Target, a MarR family EPS-associated transcriptional regulator from Gammaproteobacteria: MSDERRYRLLKLLCEQPQASQRQLSQALGISVGSLNYAVNALIDRGWVKANNFRNSRNKLAYAYLLTPSGIDAKARIAVRFLKRKMDEYEALEQEIAQLKAEVAEMNDRPSVNAHPPTDAARDDLSKTDAS

Starting nanobody: QVQLVESGGGLVQAGASLRLSCAASGSLLSSIFATIGWYRQAPGKQRELVAAILFQAGNTNYADSVKGRFTISRDRAKNMVYLQMNSLKPEDTAVYYCNFGLQDGGYDYESWGQGTQVTVSS

Predicted starting complex, target first:
Amino acid sequence: MSDERRYRLLKLLCEQPQASQRQLSQALGISVGSLNYAVNALIDRGWVKANNFRNSRNKLAYAYLLTPSGIDAKARIAVRFLKRKMDEYEALEQEIAQLKAEVAEMNDRPSVNAHPPTDAARDDLSKTDAS
Amino acid sequence: QVQLVESGGGLVQAGASLRLSCAASGSLLSSIFATIGWYRQAPGKQRELVAAILFQAGNTNYADSVKGRFTISRDRAKNMVYLQMNSLKPEDTAVYYCNFGLQDGGYDYESWGQGTQVTVSS
Repeated sequence: MSDERRYRLLKLLCEQPQASQRQLSQALGISVGSLNYAVNALIDRGWVKANNFRNSRNKLAYAYLLTPSGIDAKARIAVRFLKRKMDEYEALEQEIAQLKAEVAEMNDRPSVNAHPPTDAARDDLSKTDAS
Repeated sequence: QVQLVESGGGLVQAGASLRLSCAASGSLLSSIFATIGWYRQAPGKQRELVAAILFQAGNTNYADSVKGRFTISRDRAKNMVYLQMNSLKPEDTAVYYCNFGLQDGGYDYESWGQGTQVTVSS
């Protein structure tokens, strides 16, 4: 599972402890089966645990919470994810700057490919002839 | 849906041990909220929770009357849940039922096994 998806899952568990499997899977854009697999992987890493929520009519209810290790992991993953996004943003800024320069050059010299060299060099009639 | 088949009940003397098994099947077992538990019902009493396990995560819960004597466990590869019952008392005499429960976003699904008799003689 990617760092981005891990971060988003950890964040959703913190922010929406009462969300259903369907709600969580839809927010992440994955199947319920993939969600269950992903949460179990976080449990195996020790980043997420289940706590009893309440006992109603002899039924147990559970909420999935981050452990202290999970909170630390979320922070480290967030920093890596942010750095990757900042790198992507800088690359996009450079691309936009290059496109702006290309457009500005077209405005300074419109029809650059359609015009011959400057007309100031257009010579008088006596230059050629030969006939 | 979920099917549950219990085994392991019987007649034993006080102080003895029994191990109950519950074979579970169905796709809902993969849910992170799937719970399998053991309930019991003695004659003239209401059915009560004995022990439960969150099938995927492994969290357990026990009734006070059985803490220290009973242990619930599961084998995810075999879809089995076990109840090890040690230091049995006559008060543990009951029909024991395996139960599957799933609570998810207001949806409740529950399934019961047919039960197995445990009788502890004094």

The site combined target helices (Gln21, Leu35, Asn36, Val39, Asn40, Ile43), strands (Ala50, Lys59, Leu60, Tyr62, Tyr64) and loop residues such as Ser20. Numbering is sequential along each chain, with no antibody scheme. All structures here were modelled, and binding effects were predicted from those models rather than measured.

In the starting design, CDR1 placed Ile32 and Phe33 against the target's Gln21 and Tyr64, and Thr35 against its Tyr62. CDR2 reached across both helix and strand, while Asp104 in CDR3 lay against target Ser20 and Gln21.

The first variant put asparagine in place of Phe33, methionine in place of Ile36 and glutamine in place of Asp104, and was predicted to be severely damaging. It could not be placed reliably on the target. Phe33 had covered target Gln21 and Tyr64, and Asp104 had hydrogen-bonded to Gln21, whereas Ile36 had no stable contact. Losing the ring or the carboxylate could have hurt, but the swaps could not be separated.

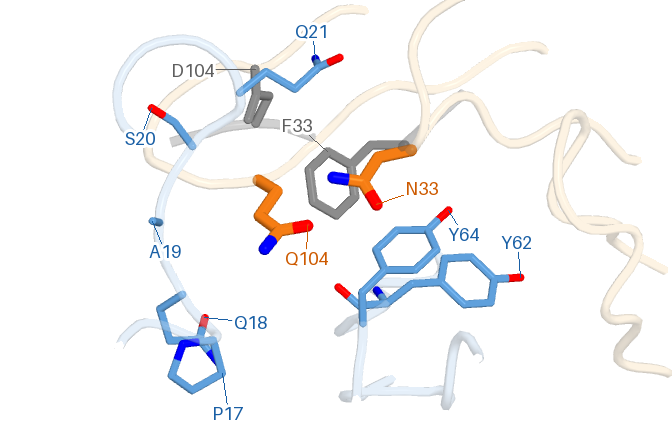
The Asp104 to glutamine and Phe33 to asparagine swaps are overlaid on the earlier pose near target Ser20, Gln21 and Tyr64, with old side chains gray, new ones orange and target residues blue. Only one of the repeated predictions is pictured each time, with dashes for its possible hydrogen bonds; the text follows the consensus of the predictions, so the two can differ.

Phenylalanine in place of Leu54, in CDR2, underperformed badly in silico. The leucine had rested against target Tyr62, and the variant had no dependable binding mode. Both side chains are hydrophobic, so the larger, rigid ring was probably the wrong shape.

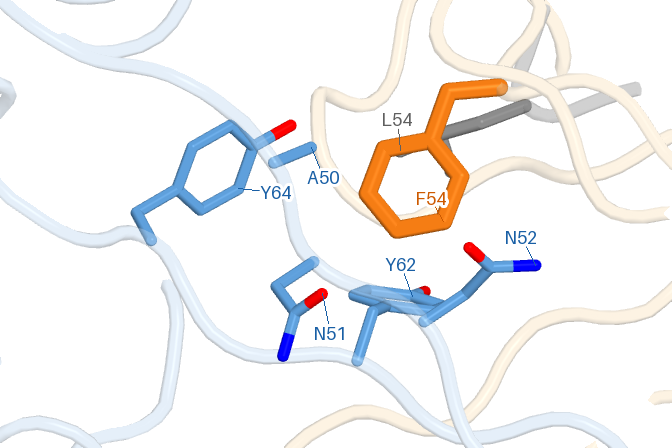
Phenylalanine replaces Leu54 near target Ala50, Tyr62 and Tyr64.

Threonine in place of Ser30, leucine in place of Ile32 and glutamine in place of Leu54 were together predicted to be very damaging. The model settled on no convincing complex. Ser30 had bonded to target Asn36 through its backbone, and Ile32 had nestled among Gln21, Asn36, Val39 and Tyr64. Reshaping that central residue, or putting an amide against target Tyr62, might explain the loss.

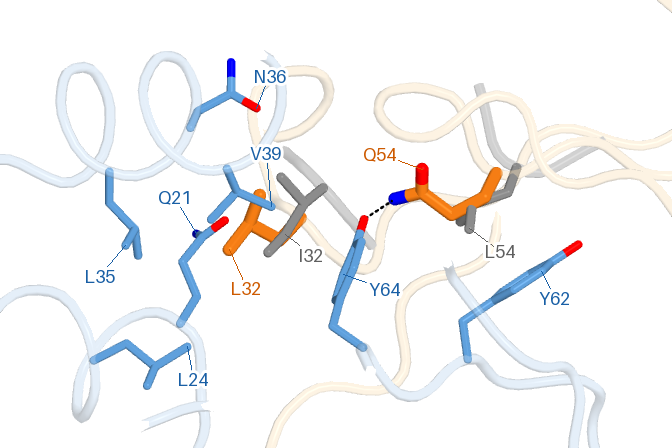
Leucine replaces Ile32 and glutamine replaces Leu54, shown with target Asn36, Val39, Tyr62 and Tyr64.

With proline in place of Ser31, glycine in place of Phe33 and glutamate in place of Asp104, the nanobody fell far behind in silico. Its position on the target was uncertain. All three original residues had touched target Gln21. Proline and glycine also alter which backbone shapes a loop prefers, so CDR1 may have lost its conformation too.

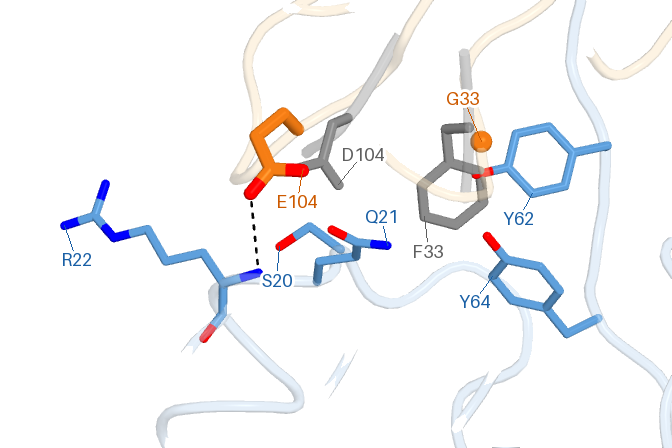
Glutamate replaces Asp104 and glycine replaces Phe33 around target Ser20, Gln21 and Tyr64.

Another variant carried leucine in place of Asn59, asparagine in place of Asp104 and aspartate in place of Glu110, and heavy damage was predicted. No trustworthy pose emerged. Asn59 had hydrogen-bonded to the backbone of target Ala50, which a leucine side chain cannot do. The swap at 104 removed a charge beside target Gln21, while Glu110 had made no consistent contact.

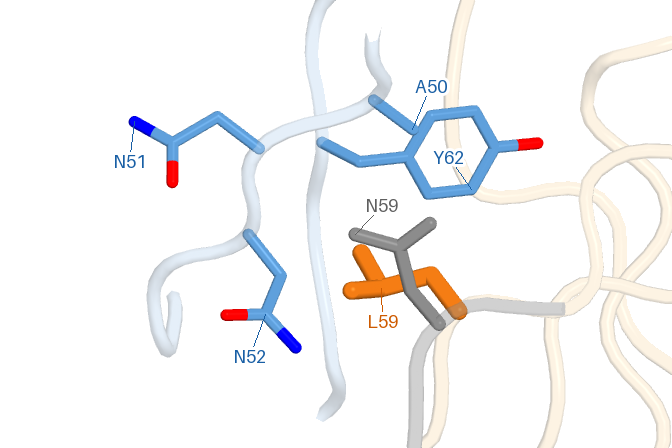
Leucine replaces Asn59 near target Ala50, Asn52 and Tyr62.

Asparagine in place of Ser31, alanine in place of Phe33 and arginine in place of Leu102 underperformed by a wide margin in silico. Asn31 kept the hydrogen bond to target Gln21, but Ala33 only grazed Gln21 and Tyr64, and Arg102 lost the leucine's faint touch on Gln21. New contacts elsewhere, including a salt bridge from binder Arg76 to target Asp44, did not compensate. The missing ring was a plausible culprit, though it was not tested alone.

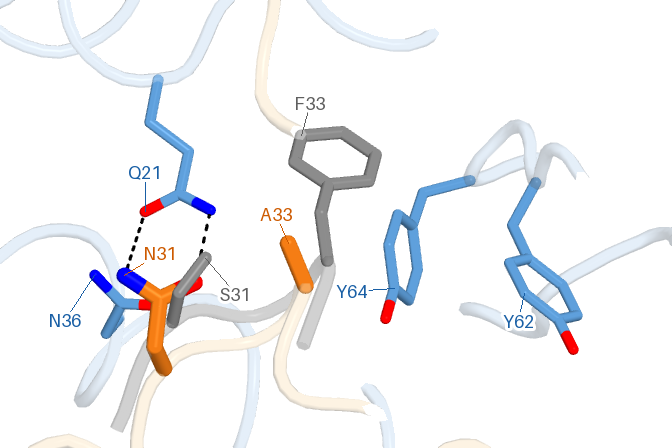
Alanine replaces Phe33 and asparagine replaces Ser31 beside target Gln21, Asn36 and Tyr64.

The combination of threonine in place of Ser30, glutamate in place of Ser31 and leucine in place of Asn61 was predicted to be highly damaging. The two serines had bonded to target Asn36 and Gln21 respectively, and Asn61 had leaned on target Leu60. Without a reliable pose, there were no new contacts to explain the result.

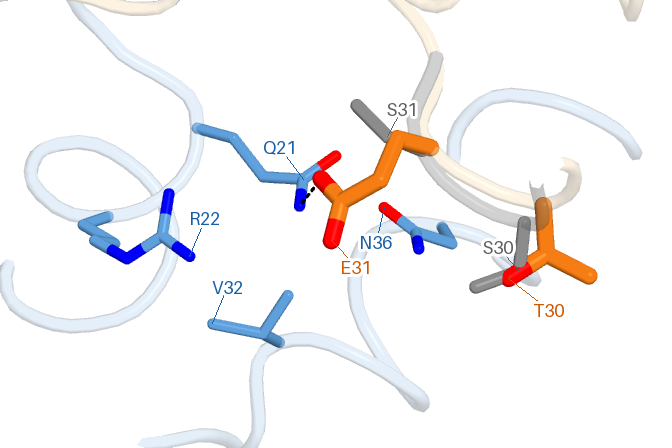
Glutamate replaces Ser31 and threonine replaces Ser30 near target Gln21, Arg22 and Asn36.

Leucine in place of Gln56, in CDR2, was predicted to be strongly advantageous. The glutamine had hydrogen-bonded to target Asn40, whereas the leucine lay along the helix against Asn36, Val39, Asn40 and Ile43. Binder Ile32, Phe33 and Leu54 gained packing on target Leu35, Ser20 and Tyr64 respectively, although Ile32 and Asp104 each lost a hydrogen bond. Covering the exposed valine and isoleucine was probably worth more than polar bonds that compete with water. This variant became the current lead.

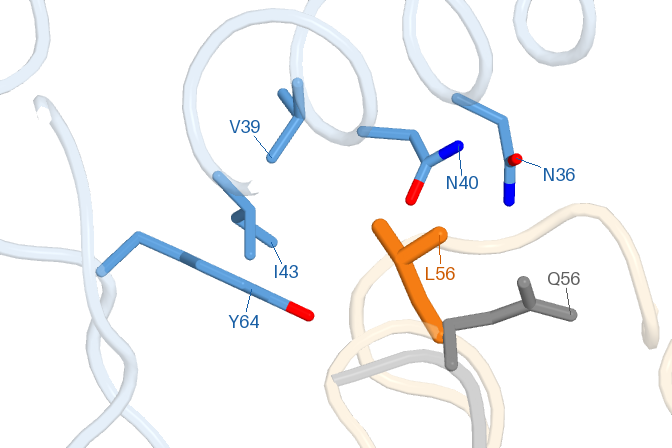
Leucine replaces Gln56 against target Asn36, Val39, Asn40 and Ile43.

On that background, tyrosine in place of Thr35 greatly underperformed in silico. It kept the threonine's contact with target Tyr62 and added Leu60, but binder Phe33 came away from target Ser20. The bulky ring may have disturbed the seating of CDR1.

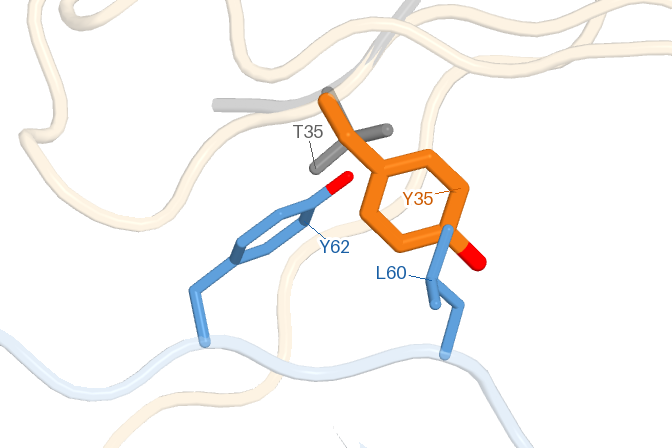
Tyrosine replaces Thr35 beside target Leu60 and Tyr62.

Isoleucine in place of Leu54 was predicted to do major damage. The leucine had reached both target Tyr62 and Tyr64, while its isomer reached only Tyr62. Binder residues 32 to 34 gained backbone hydrogen bonds to Tyr62, but Gln103 and Asp108 in CDR3 lost their contacts with target Lys59. Along with the phenylalanine result, this suggested that leucine's particular shape mattered here.

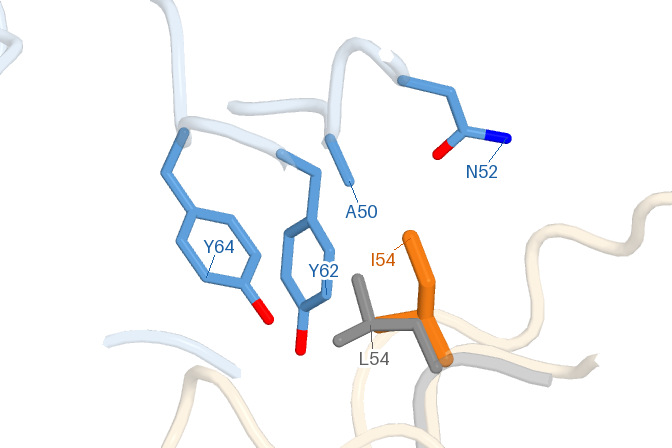
Isoleucine replaces Leu54 near target Tyr62 and Tyr64.

Valine in place of Ile53 was predicted to be tolerated, with essentially no change. The isoleucine had only brushed target Tyr62 and the valine made no lasting contact, so little was at stake. The current lead kept Ile53.

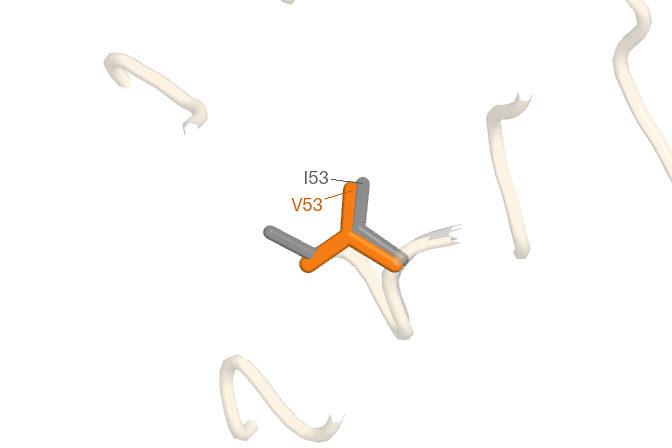
Valine replaces Ile53, with no target residue close enough to be drawn.

A charge reversal, lysine in place of Asp104, underperformed severely in silico. The aspartate had sat against target Ser20 and Gln21, bonding to the latter's backbone. The lysine kept a backbone-to-backbone bond there, touched Gln18 and Ser20, and bonded to the backbones of Pro17 and Tyr62. Despite some new hydrogen bonds elsewhere, binder Ile32, Phe33 and Leu54 each lost a hydrophobic partner. The short acid seemed to suit this spot better, perhaps because a carboxylate can accept a bond from a backbone NH.

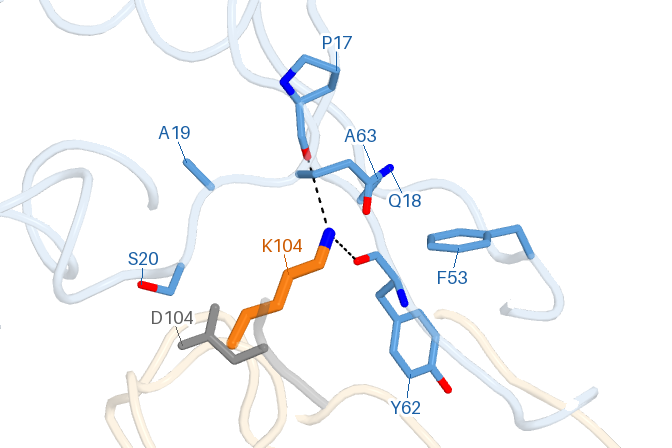
Lysine replaces Asp104 among target Pro17, Gln18, Ser20 and Tyr62.

Methionine in place of Phe33, serine in place of Thr35 and lysine in place of Asp104 were jointly predicted to be very damaging. The complex could not be modelled with confidence. Phe33 had spanned target Ser20, Gln21, Tyr62 and Tyr64, and Thr35 had touched Tyr62. Since the lysine alone had already fared badly, little could be concluded about the other two swaps.

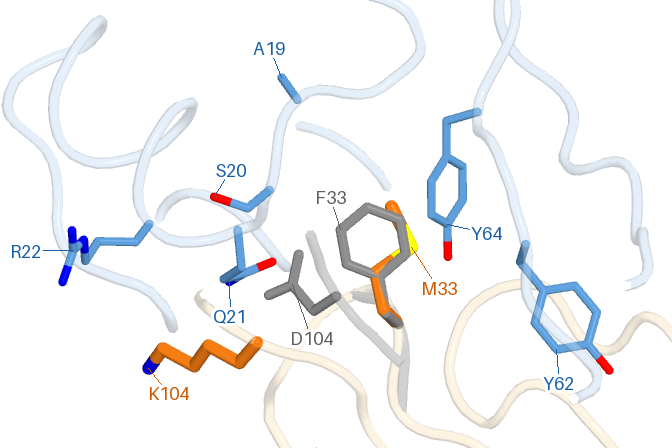
The Phe33 to methionine and Asp104 to lysine swaps are overlaid on the earlier pose near target Ser20, Gln21, Tyr62 and Tyr64.

A variant with isoleucine in place of Leu29, asparagine in place of Ser31 and asparagine in place of Ala52 outperformed the current lead in silico. Asn31 packed against target Gln21, which the serine had by then only skimmed. Binder Ile29 and Asn52 had no persistent contacts, where their predecessors had marginal ones, and binder residues 59, 61 and 103 each lost a contact. The contacts did not clearly explain the gain, and no single swap could be credited. All three were carried forward in the new current lead.

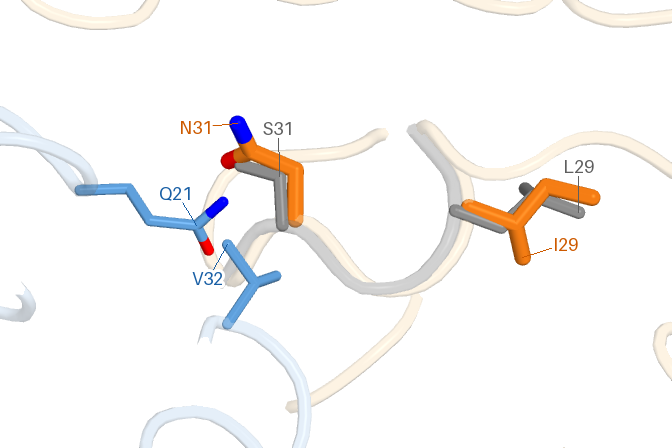
Asparagine replaces Ser31 and isoleucine replaces Leu29 near target Gln21 and Val32.

Tyrosine in place of Leu56 was predicted to be damaging. The ring stayed against target Asn40 and Ile43 and gained a hydrogen bond to Asp44, but it left Val39, and several CDR1 contacts rearranged. As with the original glutamine, a polar bond seemed a poor substitute for covering that valine.

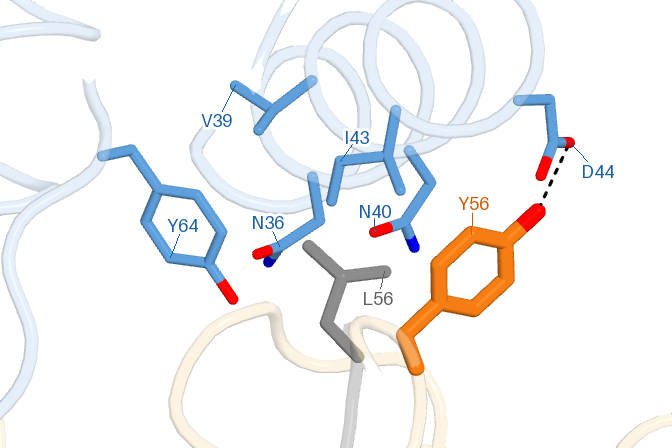
Tyrosine replaces Leu56 alongside target Val39, Asn40, Ile43 and Asp44.

Phenylalanine in place of Ile32, methionine in place of Phe33 and asparagine in place of Asp104 underperformed drastically in silico. The pose shifted. Phe32 kept the isoleucine's packing partners, but Met33 lost target Ser20 and Tyr62, and Asn104 bonded to the backbone of Tyr62 instead of Gln21. Binder Thr35 also came off Tyr62. Thinner packing there may have contributed, although no swap was isolated.

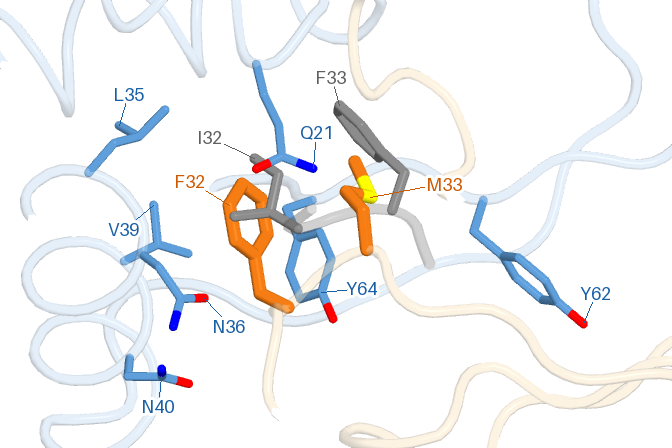
Phenylalanine replaces Ile32 and methionine replaces Phe33 among target Gln21, Leu35, Val39, Tyr62 and Tyr64.

The best design overall combined Leu56 with Ile29, Asn31 and Asn52. It far outperformed the starting nanobody in silico and had a confidently modelled interface.

Final sequence: QVQLVESGGGLVQAGASLRLSCAASGSLISNIFATIGWYRQAPGKQRELVANILFLAGNTNYADSVKGRFTISRDRAKNMVYLQMNSLKPEDTAVYYCNFGLQDGGYDYESWGQGTQVTVSS

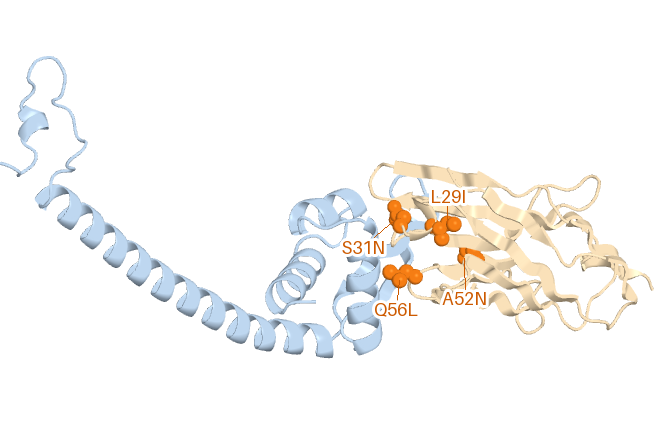
The whole final complex is shown with the target pale blue, the binder pale orange and the side chains that differ from the start as orange spheres.

For this target, the predictions favor an aliphatic side chain at binder position 56, with leucine covering target Val39 and Ile43. They also favor leucine at 54 and a small residue such as threonine at 35, both against target Tyr62. Ile32 and Phe33 formed the center of the modelled interface around target Gln21 and Tyr64 and look worth keeping, though they were only changed alongside other residues.

At the polar edges, the predictions favor aspartate at 104 by the backbone of target Gln21. The final model also had binder Asn31 against Gln21, Asn59 bonded to the backbone of target Ala50, and Asp108 forming salt bridges with target Arg57 and Lys59. They argue against rings at 35, 54 or 56, isoleucine at 54 and lysine at 104, and more generally against giving up hydrophobic packing for extra hydrogen bonds.